# An antibody Fv against ribosomal silencing factor RsfS

The binder covers a stretch of β-sheet, with its neighbouring loops and helices, on ribosomal silencing factor RsfS from an Oscillospiraceae bacterium. This surface mixes aromatic and aliphatic side chains with acidic ones.

Target sequence: MQTGAEERPEPLTGADPGTLANAIAHFLDGKKARDIRIINMKNKTDICDYMVLATGTSSTHVQTLGGEVEYQMSRRCVEPLHVEGRDNRNWLVLDYAHVLVHVFTKDTREFYNLEKLYAD

Starting heavy and light chains: VH: QVQLQQSGPRLVRPSQTLSLTCAISGDSITTPIATWSWIRQSPSRGLEWLGRTYYNKEWYNDYAVSVKSRITVNPDTSRNQFTLQLNSVTPEDTALYYCARAEGVGGSPPLYYIDYWGQGTLVTVSS VL: QSALTQPASVSGSPGQSITISCTGTSSKGRRYSSINWYQQHPDKAPKVLLYEVSKRPSGVSSRFSGSKSGNTASLTISGLQAEDQADYHCSSLILFFRTVFGGGTKLTVL

Numbering runs sequentially along each chain rather than by an antibody scheme. All structures and binding outcomes here come from computational prediction, not measurement.

## The light-chain loops and the target's sheet

Are light S27Y, R31Q and F97Y together a gain, a loss or a wash? A predicted loss. In the starting design, light Arg31 forms a salt bridge with target Asp95 and a hydrogen bond to the target's Ile47 backbone. Light Phe97 rests against target Trp91, while light Ser27 has no stable contact. Glutamine cannot keep the salt bridge, a plausible cost, but the variant has no reliable pose to confirm it.

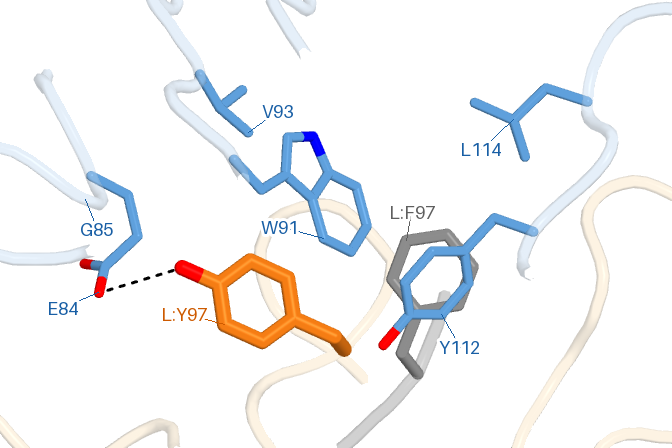
Light F97Y near target Glu84, Trp91 and Val93, with the old side chain gray, the new one orange and target residues blue. Each close-up shows one of several predicted models, with close polar atoms joined by dashes; the discussion ignores those that don't recur across predictions.

Do heavy Y54I and Y60I with light F96Y make a weaker binder? Yes, weaker by prediction. Heavy Tyr54 lies against target Phe111, heavy Tyr60 has no regular partner, and light Phe96 nestles among target Ile47, Met51, His102 and Tyr118. A hydroxyl may suit that largely nonpolar pocket poorly, though the new pose is uncertain and no change is isolated.

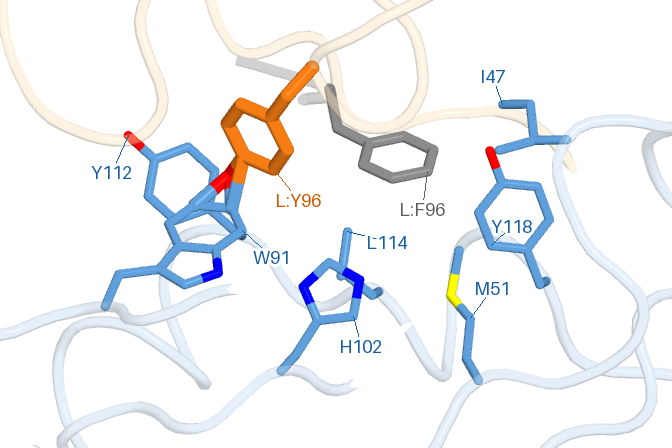
Light F96Y among target Ile47, Met51, His102 and Tyr118.

Does the design with light G29Y, R31L and L95H bind more tightly than the running best? No, it is modelled to bind less tightly. Beforehand, light Gly29 grazes target His82 and Asp95, and light Leu95 meets target Glu84. Losing the charge of light Arg31 again could matter, as could the added rings, but the variant cannot be placed reliably.

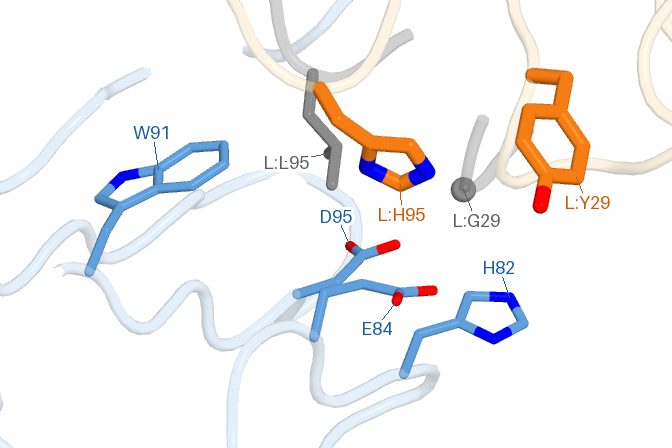
Light L95H and G29Y laid onto the earlier pose, near target His82, Glu84 and Asp95.

Gain, loss or wash for heavy Y54R with light S27R and L95F? A computed loss. Light Ser27 has no contact to lose, whereas the other changes replace side chains lying against target Phe111 and Glu84. Without a trustworthy pose, the cause stays open.

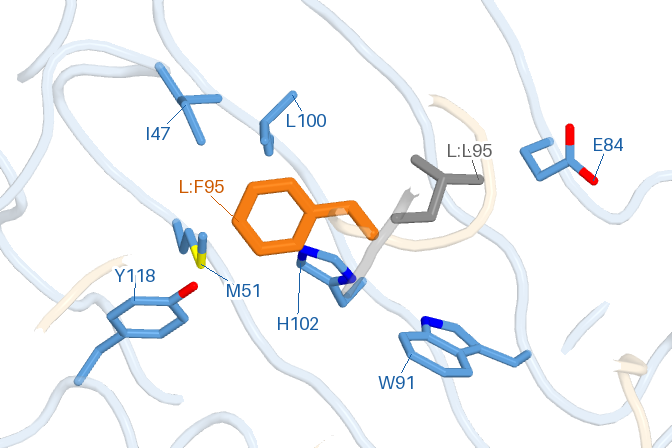
Light L95F with target Glu84, Trp91, Leu100 and His102.

## Around the target's helical patch

Might heavy L111R alone weaken binding? Yes, weaker binding is predicted. Heavy Leu111, in CDR-H3, makes no sustained target contact, and the variant's placement is uncertain, so contacts do not explain this. A charge may be unwelcome near the target's nonpolar helical residues.

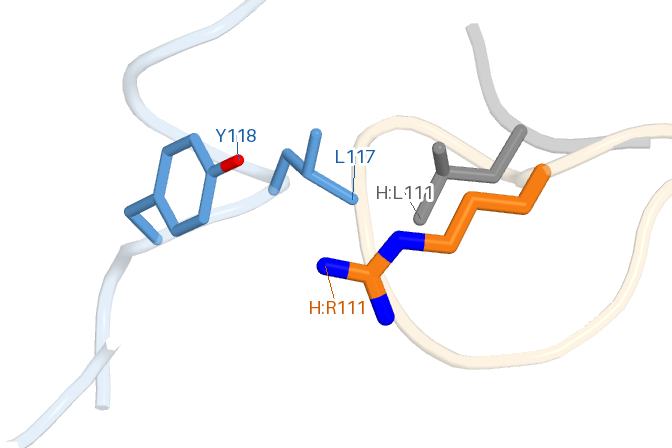
Heavy L111R laid onto the earlier pose, beside target Leu117 and Tyr118.

Does the heavy Y54F variant hold the target more tightly than the running best does? No, less tightly in the prediction. The CDR-H2 ring that meets target Phe111 loses only its hydroxyl, yet no dependable pose remains. That ring contact alone does not account for the loss.

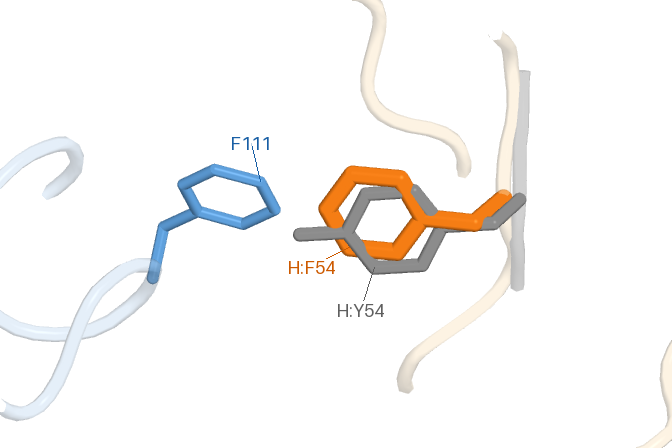
Heavy Y54F laid onto the earlier pose, next to target Phe111.

A quick check on heavy Y60L with light S33Y and F97W: gain, loss or wash? A modelled loss, with no settled pose. Heavy Tyr60 has no steady partner, light Ser33 brushes target Ile47, and light Phe97 meets target Trp91. Both light-chain changes add bulk, so crowding is possible, though unproven.

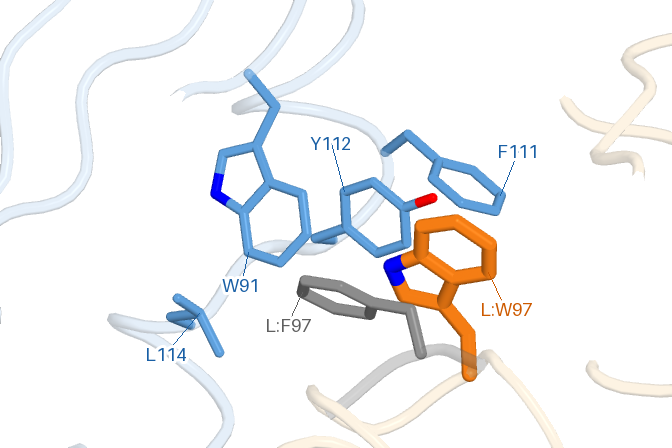
Light F97W laid onto the earlier pose, near target Trp91, Phe111 and Tyr112.

Would heavy Y54R by itself give a weaker binder? Yes, a weaker one is expected. A flexible cation replaces the ring against target Phe111, and the pose becomes unreliable. This site may prefer an uncharged side chain. The starting design remains the running best.

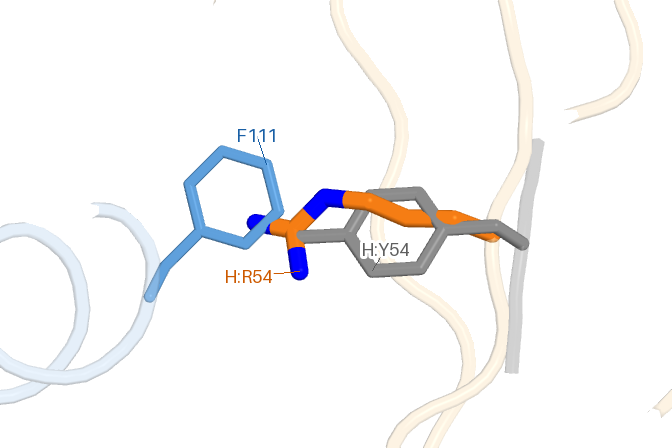
Heavy Y54R laid onto the earlier pose, beside target Phe111.

Do heavy I33G and P110A with light K28D give tighter binding than the running best? Yes, tighter by prediction, and all three are carried forward. Heavy Ala110 touches target Tyr112 as proline does, while the other two positions lack stable contacts before and after.

Elsewhere, heavy Arg52 gains a hydrogen bond to target Tyr112, and heavy Ser108 bonds to that residue's backbone and settles against target Leu117. Removing proline or adding glycine may let the loops adjust, but no single change can take the credit.

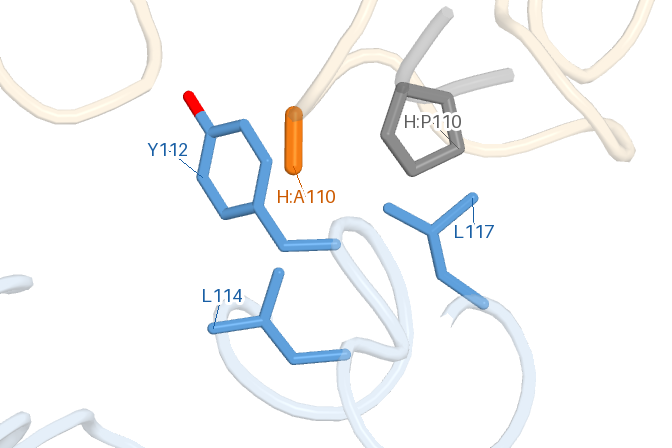
Heavy P110A with target Tyr112, Leu114 and Leu117.

Are heavy Y54M and A110V with light R30K a gain, a loss or a wash? A predicted wash, so they are not kept. Heavy Val110 extends its contacts beyond target Tyr112 to Trp91, Leu114 and Leu117. Heavy Met54 still meets target Phe111 but lacks the hydrogen bond that heavy Tyr54 now makes to target Tyr112. Light position 30 has no steady contact either way.

Hydrogen bonds from heavy Arg52 to target Tyr112 and from heavy Asn56 to the target's Asp107 backbone also go, as does light Phe96's contact with target Tyr118. Broader packing may offset these losses.

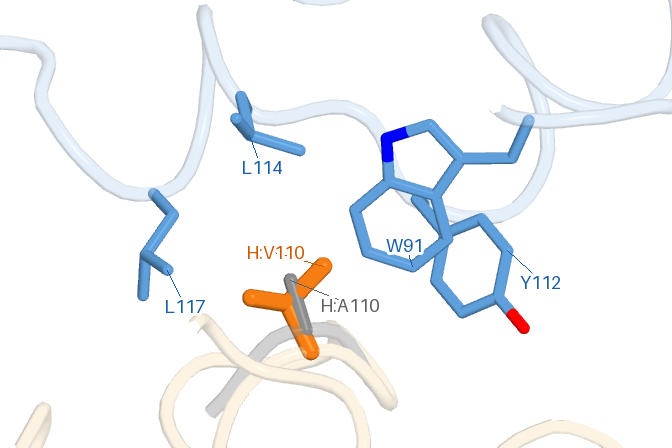
Heavy A110V among target Trp91, Tyr112, Leu114 and Leu117.

## The CDR3 loops and their neighbours

Does light F97D make the binder weaker? Not weaker, just equivalent in the prediction, and phenylalanine stays. The ring's contact with target Trp91 disappears, aspartate sits near the like-charged target Glu84, and light Arg98 loses its salt bridge to that glutamate. All of this looks unfavorable, so the contacts do not explain the tie.

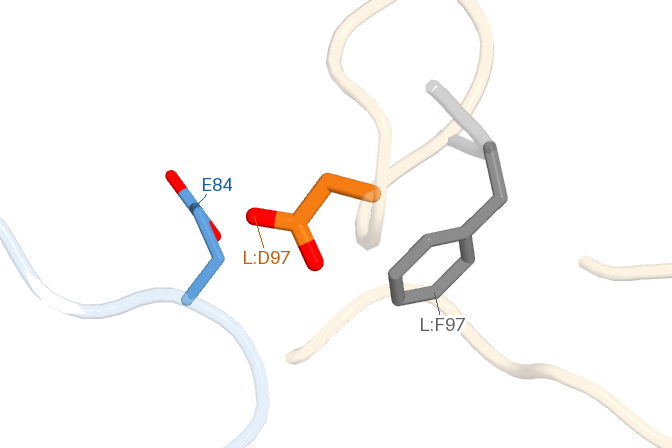
Light F97D near target Glu84, with the old binder laid onto the new pose.

Does heavy Y112T tighten binding relative to the running best? No, computed binding is about as tight, and the change is dropped. Neither side chain at this CDR-H3 position holds a target contact. Light Phe96 slips off target Tyr118 at no apparent cost.

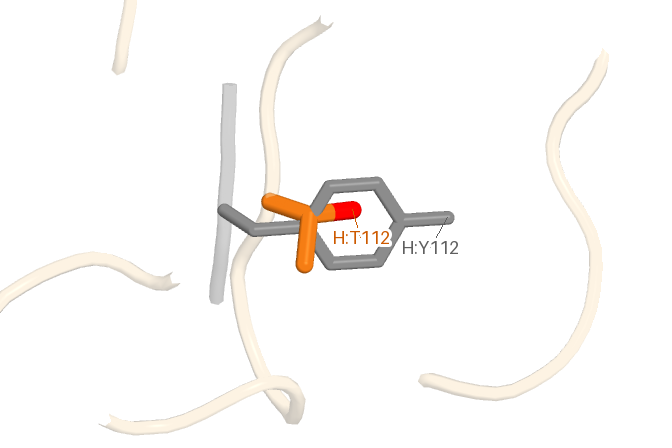
Heavy Y112T, with no target residue close enough to draw.

Gain, loss or wash for heavy T35V, R52K and A110W? A predicted loss. Heavy Trp110 keeps contact with target Tyr112, bonds to its backbone and reaches target Trp91 and Leu114. However, heavy Lys52 lacks arginine's hydrogen bond to target Tyr112, and light Phe96 leaves target Tyr118. Heavy position 35 stays out of contact. The lost bond or tryptophan's bulk may outweigh the added packing.

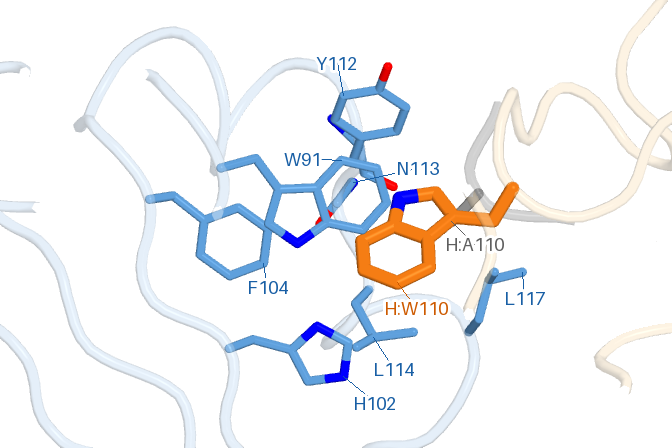
Heavy A110W among target Trp91, Tyr112, Leu114 and their neighbours.

Might light I94H weaken the binder? It is predicted to be stronger, in fact, and becomes the running best. Isoleucine at this CDR-L3 position only skims target Glu84, whereas histidine lies against target His82 and Glu84 and hydrogen-bonds to the glutamate. A polar ring seems to suit this polar patch, even though light Phe96 loses target Tyr118.

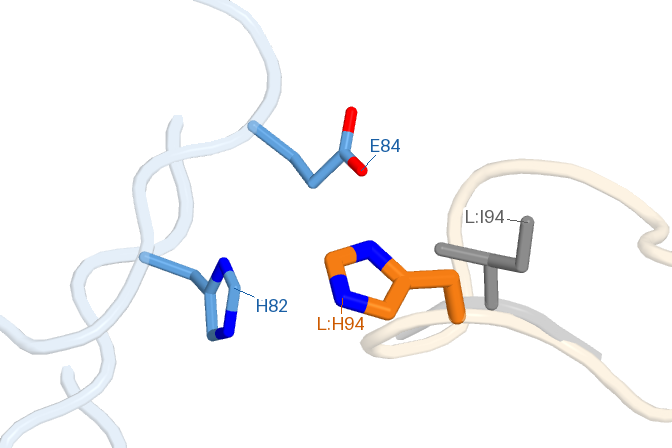
Light I94H beside target His82 and Glu84.

Does the heavy I114F variant bind more tightly than the running best does? Yes, more tightly as modelled, and the change is kept. Neither residue at this CDR-H3 position contacts the target steadily. Light Phe96 regains target Tyr118, while light Arg30 loses a salt bridge to target Asp49. The benefit is presumably indirect, perhaps through packing within the antibody.

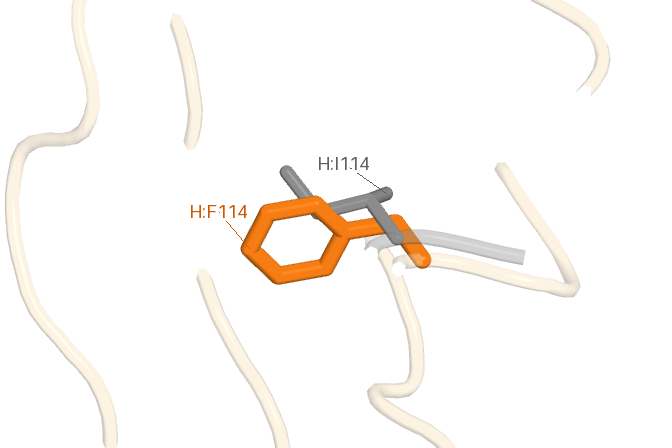
Heavy I114F, with no target residue near enough to show.

A quick check on light S27K: gain, loss or wash? A computed wash, so serine stays. Its glancing contact with target His82 disappears and lysine finds no lasting partner, suggesting that this CDR-L1 contact contributes little.

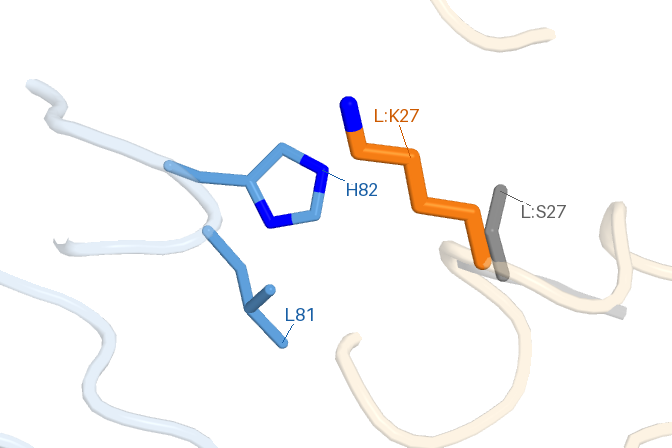
Light S27K near target Leu81 and His82.

## The whole interface

The overall best design carries heavy I33G, P110A and I114F with light K28D and I94H. It is predicted to bind far better than the start, with a confidently modelled interface.

Its sequences: VH: QVQLQQSGPRLVRPSQTLSLTCAISGDSITTPGATWSWIRQSPSRGLEWLGRTYYNKEWYNDYAVSVKSRITVNPDTSRNQFTLQLNSVTPEDTALYYCARAEGVGGSPALYYFDYWGQGTLVTVSS VL: QSALTQPASVSGSPGQSITISCTGTSSDGRRYSSINWYQQHPDKAPKVLLYEVSKRPSGVSSRFSGSKSGNTASLTISGLQAEDQADYHCSSLHLFFRTVFGGGTKLTVL

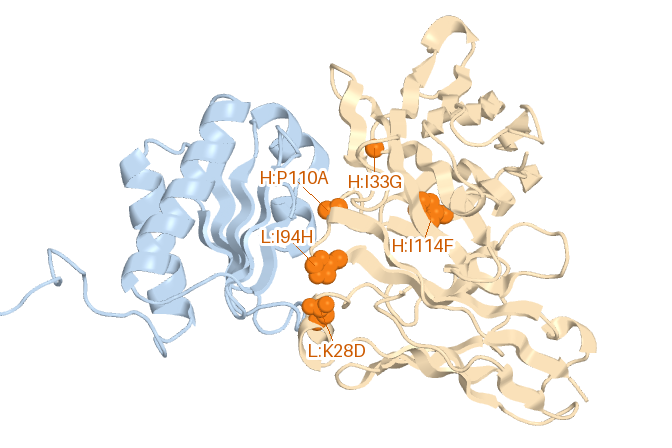
The final complex, with the target pale blue, the binder pale orange and side chains that differ from the start as orange spheres.

On the target's sheet, the predictions favor nonpolar packing bordered by partners for its acids. Light Leu95 and Phe96 cover target Ile47, Met51, Trp91, Val93 and Leu100, while neighbouring light position 97 tolerates aspartate. Light Arg31 pairs with target Asp95, and light His94 and Arg98 engage target Glu84, with the histidine supported by a single change.

At the helical patch, the favored design surrounds target Phe111 and Tyr112 with hydrogen bonding and packing from heavy Arg52, Tyr54, Asn56 and Ser108, plus a compact residue at heavy 110. Heavy Lys57 pairs with target Asp107 and Glu110, heavy Leu111 meets target Leu117, and heavy Phe114 appears to help indirectly.

The predictions argue against arginine at heavy 54 or 111 and phenylalanine at heavy 54, at least in the starting design. Less certainly, because these changes come in groups, they also disfavor removing light Arg31 or heavy Arg52 and enlarging light positions 95 to 97.